The target was IcaR, a transcriptional repressor of the icaADBC biofilm operon in Staphylococcus aureus: MKDKIIDNAITLFSEKGYDGTTLDDIAKSVNIKKASLYYHFDSKKSIYEQSVKCCFDYLNNIIMMNQNKSNYSIDALYQFLFEFIFDIEERYIRMYVQLSNTPEEFSGNIYGQIQDLNQSLSKEIAKFYDESKIKMTKEDFQNLILLFLESWYLKASFSQKFGAVEESKSQFKDEVYSLLNIFLKK

The starting binder was a nanobody (VHH): EVQLVESGGGVVQPGGSLRLSCAASGFIDDAYIMYWYRQAAGIERELIASIFLGRRTQYVDSVKGRFTISRDNSENTMYLQMNSLRAEDTGLYYCAANAFAGPDGGGSPNYWGQGTLVTVSS

Co-folded model of the target and the binder:
């Protein structure tokens, strides 16, 4: 039951945010009474915190599943970035975008989880760095790829909302290719 | 308290099959993500499969199509069905979990089992 409550809560919070989601909304989504939610969770605050925690763990798990790739070529970098943006359920990226509107009481914990995710991403991105082929420092490479990813969280979220996902995938491919032409040594 | 106990390890020939079990007594509904890790001799423990919110499965490339993770709430047990086993699948297999009652894991599992040994040999 807890997992069903959180699964539906993730969808609701990703669409409506913390303040726009009621306990009644969550209870109705799993076909139980509001009082039954309190058997599993102490508050709406607790449901939200666990929903956010689950979303970050899901995103981190995708990174962890990539760690034992047989090669770290430029083509493999494209595949990693594409999978992270487009091969996950849209609501997890949408939840991340929604964190910009999170109430202040959650800010410290959420900021820590954002830092942990970015650290995990930076470590994975660093494995693709090759000083003989890339004309910037490892740190600049990591920061630029992470910035590119973060811009695509928003772009992917908009393309999903406005029904432009296939066009967006094509644009993503073109942008990665253009970015690679900028990075690579001649 | 949260306890994970693996079983079902053993010796099997290449091409064979084995099913591992992870008993999560009294806690399976609280485990929003469960994992299988393996550790070959002299190598760091590696994540091989996960099940998120009881239904969404993910696998590393080396096991995809051969291994299946599943969860049975009525038995409080997670499973790993391993088919077409190879010598490189030999190792100590651990189940792990993050639970709603546990601390934030920062991308790492909060709870671990003790492991069950799988040996693939001719």
């Amino acid at each position: 039951m807890k997992d069903k409550i959180i699964d539906n809560a993730i969808t609701l919070f990703s669409e409506k945010g913390y303040d726009g989601t009621t306990l009644d909304d969550i209870a109705k989504s799993v076909n139980i009474k509001k009082a039954s939610l309190y058997y599993h969770f102490d508050s709406k605050k607790s449901i939200y915190e666990q929903s956010v925690k689950c979303c970050f763990d899901y995103l981190n798990n995708i990174i962890m599943m990539n760690q034992n790739k047989s090669n770290y070529s430029i083509d493999a970098l494209y595949q990693f970035l594409f999978e992270f943006i487009f091969d996950i359920e849209e609501r997890y990226i949408r939840m991340y975008v929604q964190l910009s509107n999170t109430p202040e009481e959650f800010s410290g914990n959420i900021y820590g989880q954002i830092q942990d995710l970015n650290q995990s991403l930076s470590k994975e991105i660093a494995k693709f760095y090759d000083e003989s082929k890339i004309k910037m420092t490892k740190e600049d490479f990591q920061n630029l790829i992470l910035l590119f990813l973060e811009s695509w969280y928003l772009k992917a979220s908009f393309s999903q909302k406005f029904g432009a996902v296939e066009e967006s995938k094509s644009q993503f491919k073109d942008e990665v290719y253009s970015l690679l032409n900028i990075f690579l040594k001649k | 308290e949260v306890q994970l106990v693996e079983s079902g390890g053993g010796v099997v020939q290449p091409g064979g099959s084995l099913r591992l079990s992870c008993a999560a007594s009294g806690f399976i509904d609280d485990a929003y993500i469960m994992y299988w890790y393996r550790q070959a001799a002299g190598i760091e423990r590696e994540l091989i499969a996960s099940i998120f919110l009881g239904r969404r499965t993910q696998y590393v490339d080396s096991v995809k199509g051969r291994f299946t993770i599943s969860r049975d709430n009525s038995e409080n047990t997670m499973y790993l069905q391993m088919n077409s086993l190879r010598a490189e699948d030999t190792g100590l297999y651990y189940c792990a979990a993050n639970a709603f009652a546990g601390p934030d894991g920062g991308g790492s599992p909060n709870y671990w089992g003790q492991g069950t040994l799988v040996t693939v040999s001719s």

Residues are numbered sequentially along each chain, not by an antibody scheme, and every mutation was in the binder. All structures and changes in binding were predicted by computer, and none was measured experimentally.

The site was largely helical. Target I6, C54, Y58 and M65 offered surface for packing, among charged and polar residues such as D3, D7, K53, D57, N61 and E89. The binder's CDR2 placed F52 against target C54, Y58 and Y92, hydrogen-bonded to N61 through S50 and Q58, and formed salt bridges through R55 and R56. CDR1 laid Y32 across target K53, C54 and D57, while CDR3 set F100 against target I6 and Q50. This design served as the first lead.

The first mutant combined D30W, Y32I, Y59M and F100L, and the modelled interface deteriorated sharply. In CDR1, the mutations removed the carboxylate that had paired with target K2 and the tyrosine that had hydrogen-bonded to D57. The mutant could not be placed reliably on IcaR, and no single mutation could be blamed.

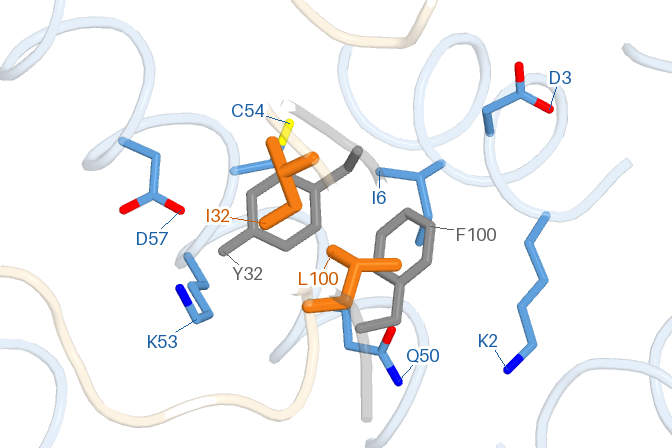
F100L and Y32I near target I6, K53, C54 and D57, with old side chains gray, new ones orange and target residues blue. The close-ups each come from a single predicted structure, whose polar contacts are dashed; only those that persist from model to model count as bonds in the text.

With A31G, R56T and F100L, the modelled interface improved. In CDR3, L100 kept the packing on target I6, Q50 and C54 and added K53, although the backbone hydrogen bond to Q50 went. In CDR2, T56 exchanged a salt bridge with target E89 for a hydrogen bond and also lay against Y58. In CDR1, G31 grazed the target's N-terminal helix, and Y32 left target C54 and D57 to make a backbone hydrogen bond to D3. Smaller side chains may have let the loops settle closer. This mutant became the current lead.

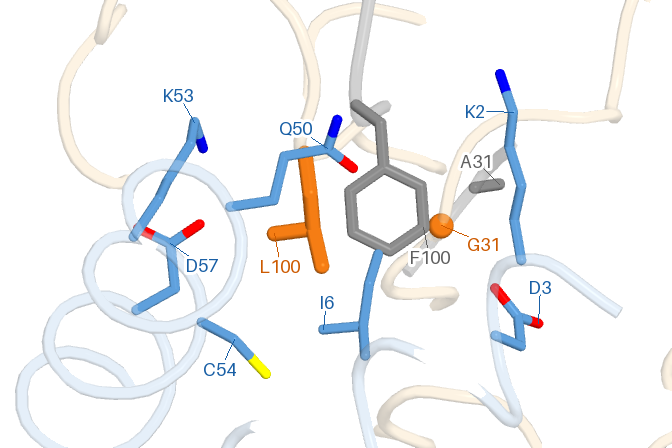
F100L and A31G beside target K2, D3, I6, Q50 and C54.

S50M and F52Y, both in CDR2, made the modelled interface deteriorate greatly. M50 packed against target Y58 and N61 but lost the serine's hydrogen bond to N61. Y52 bonded to the backbone of target C54 and C55 while giving up contact with D57 and N61. Together they may have disturbed the seating of the loop.

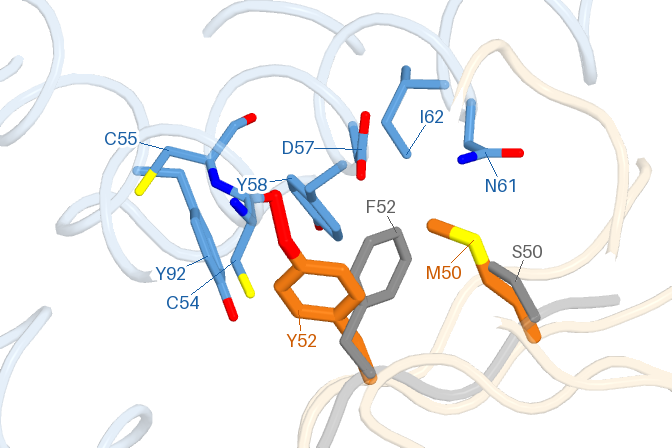
F52Y and S50M with target C54, C55, Y58 and N61.

Next came N98F, A101I and G107I in CDR3, and the modelled interface deteriorated severely. The original residues had only brushed target Q50, K53, D57 and M64. No dependable binding mode emerged, perhaps because the loop could not accommodate three larger hydrophobic side chains.

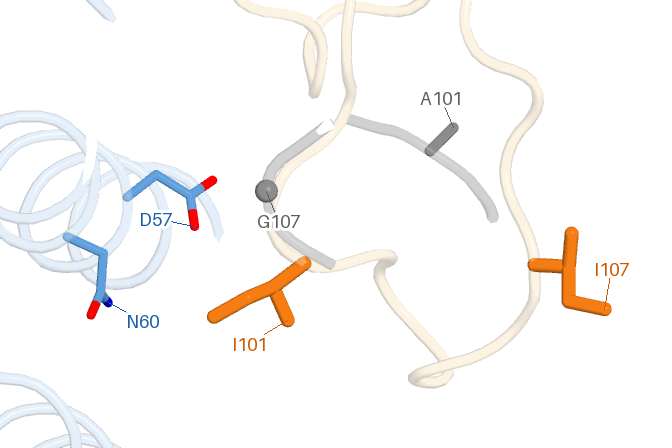
A101I and G107I near target D57 and N60, with the old binder laid onto the new pose.

I28F, G102S, D104N and G105T left the modelled interface about the same. In CDR3, N104 turned a glancing approach into a hydrogen bond with target N109 and packing on Q113, while the other new residues made little or no contact. Binder T56 lost its packing on target Y58 and E89, possibly offsetting the gain. The current lead was kept.

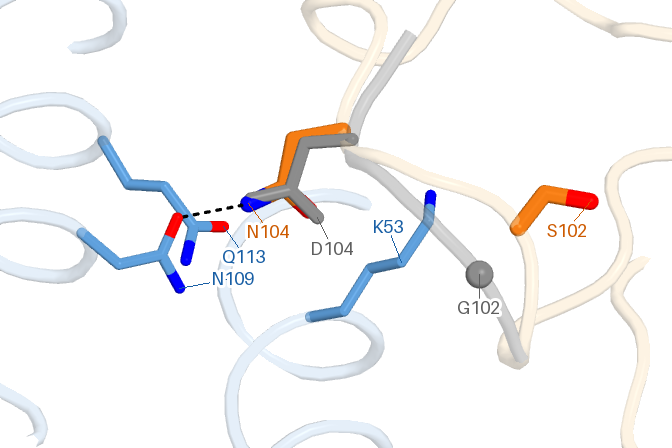
D104N and G102S with target K53, N109 and Q113.

A mutant carrying S50L, F52T, L100E and A101L showed a large deterioration of the modelled interface. It lacked the hydroxyl that had bonded to target N61 and the ring that had covered C54 and Y58, and it put a charge where leucine had lain against I6 and C54. With several central contacts altered together, the prediction found no convincing placement.

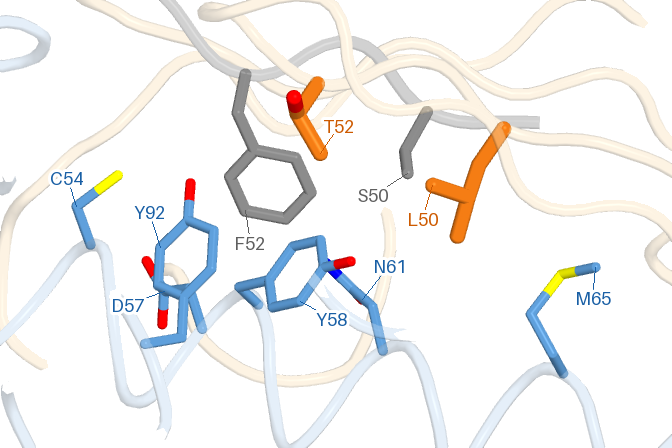
F52T and S50L near target C54, Y58, N61 and M65.

With A99S, A101G and P103D, the modelled interface deteriorated. These CDR3 positions touched the target lightly at most, before and after, yet neighbouring L100 lost its packing on target Q50. Removing a proline and adding a glycine may have loosened the loop that presented the leucine.

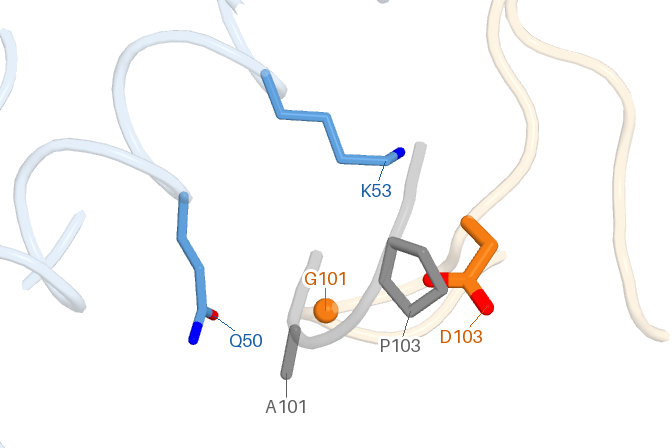
A101G and P103D beside target Q50 and K53.

G102S and D104N, tried as a pair, made no appreciable difference to the modelled interface. Both new residues only skimmed target K53, and the earlier bond from N104 to target N109 did not recur. Backbone hydrogen bonds came and went elsewhere, and the pair was not adopted.

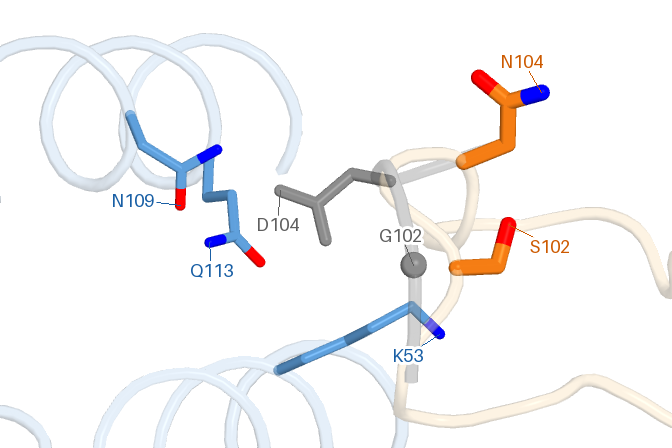
The D104N and G102S pair near target K53, N109 and Q113.

When I33N, L100Q and P103N were introduced, the modelled interface deteriorated. In CDR1, I33 had rested on target D57, which N33 scarcely reached. Q100 hydrogen-bonded to target D3 but abandoned the leucine's packing on I6, Q50, K53 and C54. A polar bond was probably a poor exchange for that buried surface, though the lost proline may also have mattered.

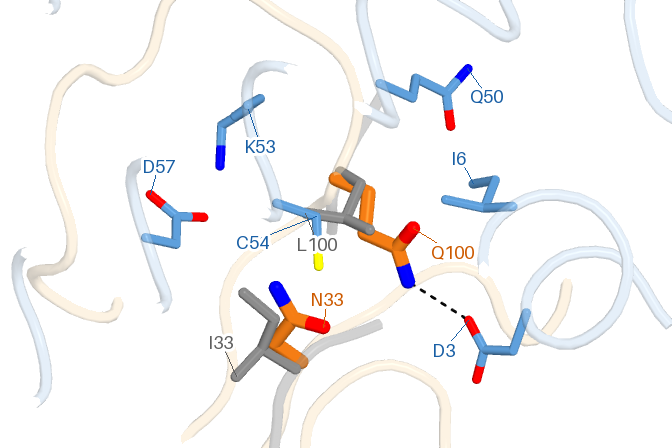
L100Q and I33N with target D3, I6, C54 and D57.

G31F, F52M, L53H and A101H together left the modelled interface essentially level. M52 retained the packing on target C54 and Y58. H53 lost contact with target I6 and C54 but hydrogen-bonded to D3 and Y92, and H101 gained packing on target F41 and Q50. F31 made only slight contact. Gains and losses seemed to cancel, and the current lead stood.

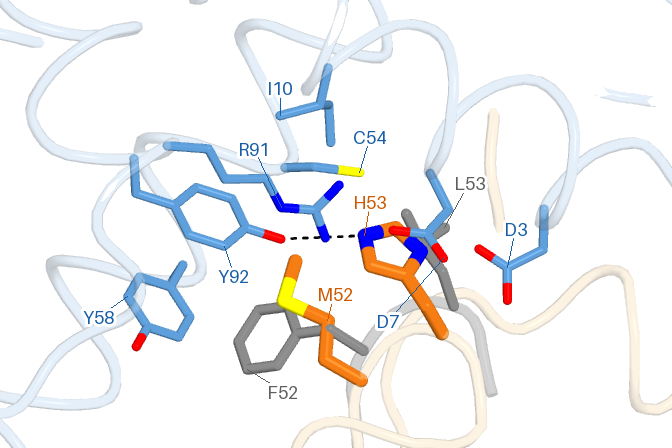
L53H and F52M among target D3, D7, C54, Y58 and Y92.

F52I with D104N likewise produced little change in the modelled interface. Of the phenylalanine's target partners, C54, D57, Y58 and N61, isoleucine kept only Y58, while binder N104 hydrogen-bonded to target Q113. The mutant was not retained, but it suggested that position 52 did not require an aromatic ring.

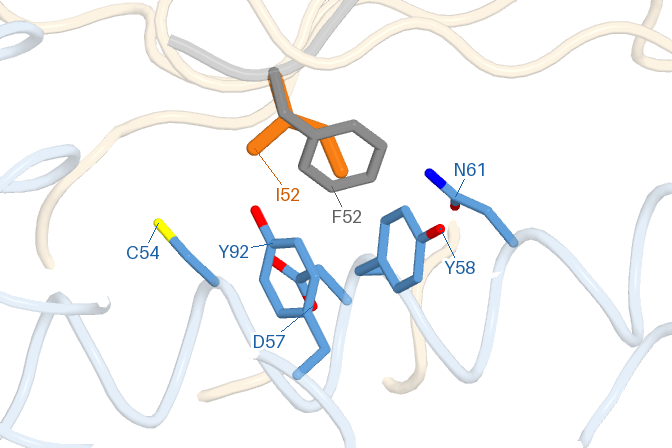
F52I with target C54, D57, Y58 and N61.

After S50H, L53N and Q58I in CDR2, the modelled interface deteriorated drastically. Both residues that had hydrogen-bonded to target N61 were replaced, along with the leucine that had lain against target D3, I6, D7 and C54. The predicted placement was too uncertain to show what the new side chains did.

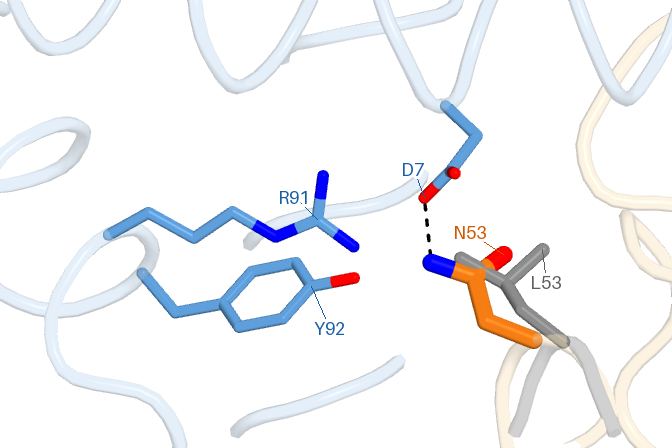
L53N near target D7, R91 and Y92, with the old binder laid onto the new pose.

The combination of F52I, A99S, G102S and G105T improved the modelled interface. I52 again packed only on target Y58. In CDR3, S99 and S102 lay at the edge of target K53, and T105 had no stable partner. The contacts did not explain the gain, and each mutation had already appeared in a mutant that brought none. All four were carried forward in the new lead.

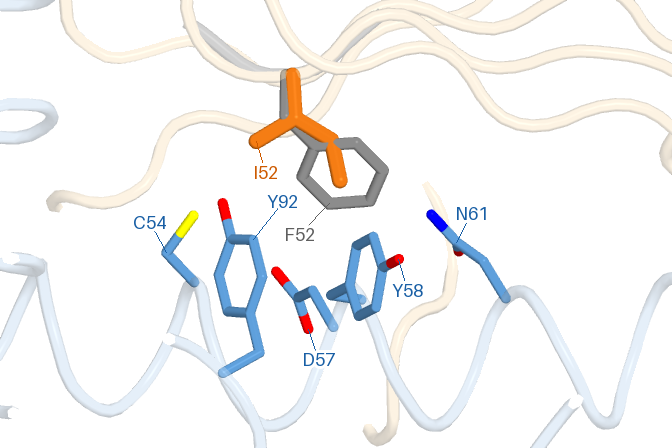
F52I beside target C54, Y58, N61 and Y92.

G31W, P103R and G107H caused the modelled interface to deteriorate markedly. W31 lost the glycine's light contact with the target's N-terminal helix, while R103 and H107 made only glancing contacts. Elsewhere, binder I33 came off target D57 and binder L47 off target N61, suggesting that the larger residues had shifted the nanobody.

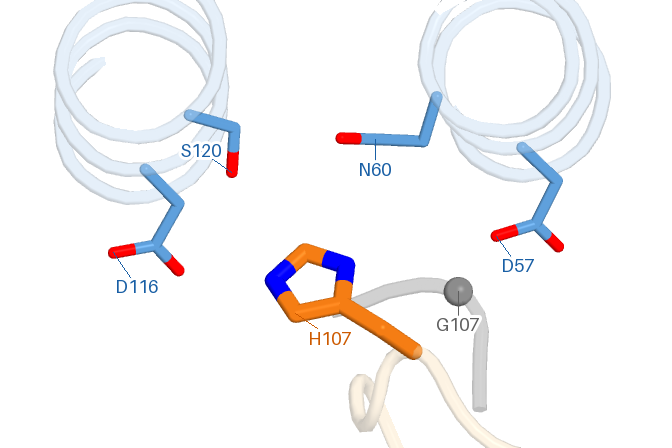
G107H with target D57, N60, D116 and S120.

With D29V, L53F, R55W and Q58Y, the modelled interface deteriorated greatly. F53 kept the leucine's partners and added target I10, and V29 had no lasting contact. However, W55 gave up the salt bridge to target D7, and the new tyrosine lost the glutamine's hydrogen bond to target N61 and its packing on M65. Added aromatic surface apparently could not replace those interactions.

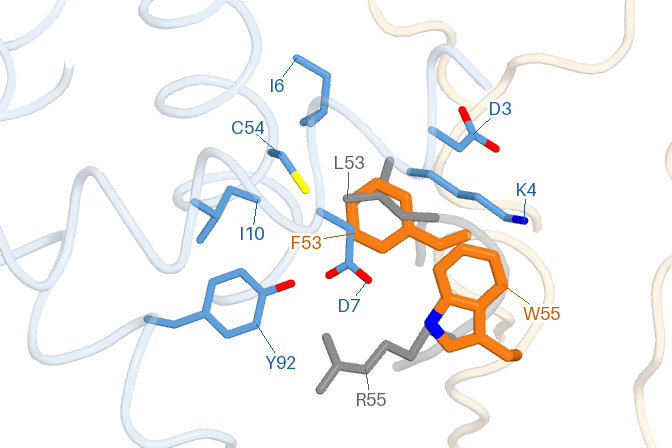
L53F and R55W among target D3, K4, I6, D7 and I10.

S50F, L53N, Q58H and L100Y left the modelled interface roughly unchanged. Both hydrogen bonds to target N61 went, but F50 covered target Y58, N61 and M65, and H58 bonded to target E83. N53 and Y100 stayed against target D3 and I6 while leaving C54. The new contacts may have compensated for the old, and the current lead remained.

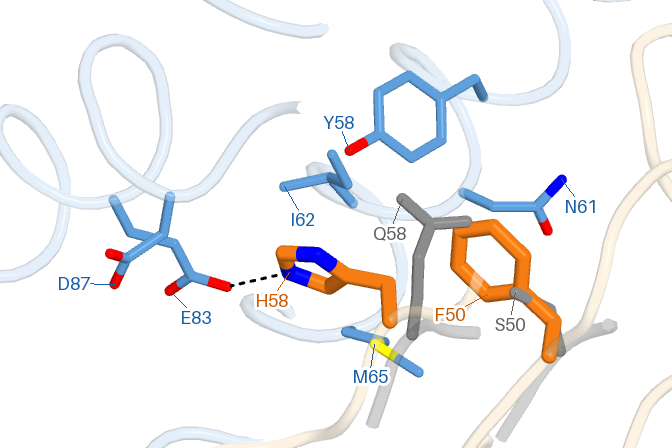
Q58H and S50F with target Y58, N61, M65 and E83.

The mutant with I33H, Y35N, Q58Y and S99E saw the modelled interface deteriorate steeply. H33 gained a hydrogen bond to target D57 and E99 a backbone bond to target K53, while position 35 still only grazed target N61. Tyrosine at binder position 58 again lost target N61 and M65, making it a plausible culprit, although it was never tested alone.

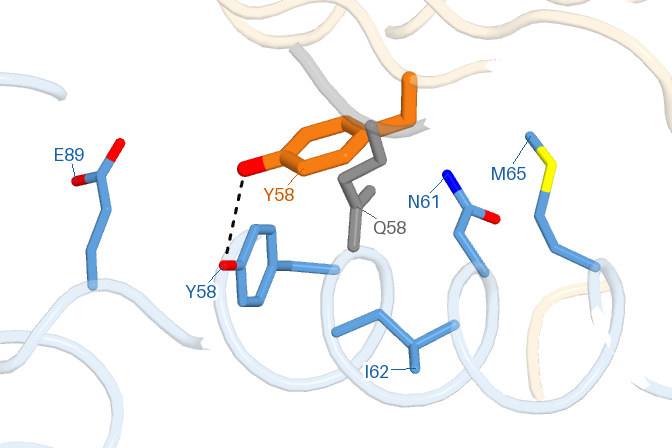
Q58Y near target Y58, N61, I62 and M65.

D104N and N110D, both in CDR3, improved the modelled interface slightly. In the current lead, D104 had sat close to the like charges of target D57 and D116. Neutral N104 instead made a backbone hydrogen bond to target K53, and binder T105 settled against target Q113. Position 110 had no steady contact before or after. Relief of repulsion may have helped, which would fit the lack of gain from D104N in the earlier lead, where that repulsion was not seen. Both mutations were kept.

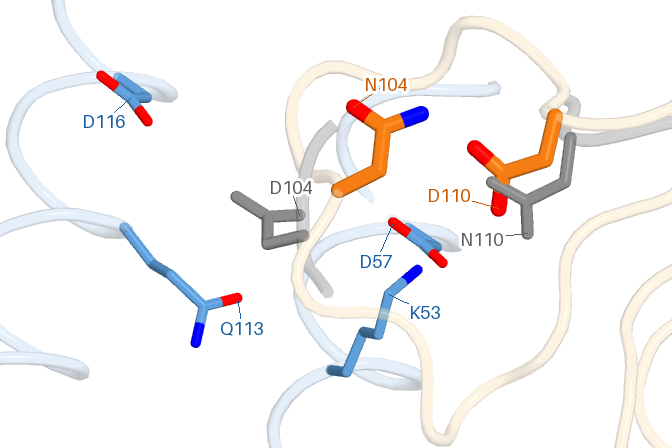
D104N and N110D with target K53, D57, Q113 and D116.

That mutant was the best design overall, with a confidently predicted interface that was much improved over the start. It carried A31G, F52I, R56T, A99S, F100L, G102S, D104N, G105T and N110D: EVQLVESGGGVVQPGGSLRLSCAASGFIDDGYIMYWYRQAAGIERELIASIILGRTTQYVDSVKGRFTISRDNSENTMYLQMNSLRAEDTGLYYCAANSLASPNTGGSPDYWGQGTLVTVSS

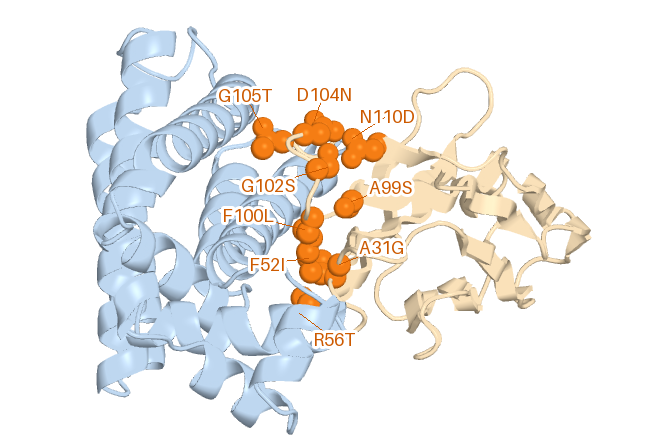
The whole final complex, with the target pale blue, the binder pale orange and the side chains that differ from the start as orange spheres.

The predictions favored medium-sized hydrophobic side chains at the centre of the interface: binder L100 and L53 against target I6 and C54, I52 against target Y58, and I33 against target D57. Around them they favored matched polar groups, with binder S50 or Q58 hydrogen-bonding to target N61, T56 bonding to target E89, and R55 and framework R71 pairing with target D7 and D3. Framework L47 and V60 covered target M65, and a neutral residue seemed to suit binder position 104, near the target's acidic side chains.

Because mutations came in groups, the cautions are inferences. The predictions disfavored mutants with a polar or charged replacement such as glutamine or glutamate at position 100, tyrosine at 58, loss of R55 or P103, or several bulky additions at lightly contacting loop positions. Giving up both hydrogen bonds to target N61 was tolerated only when new packing and another polar bond took their place.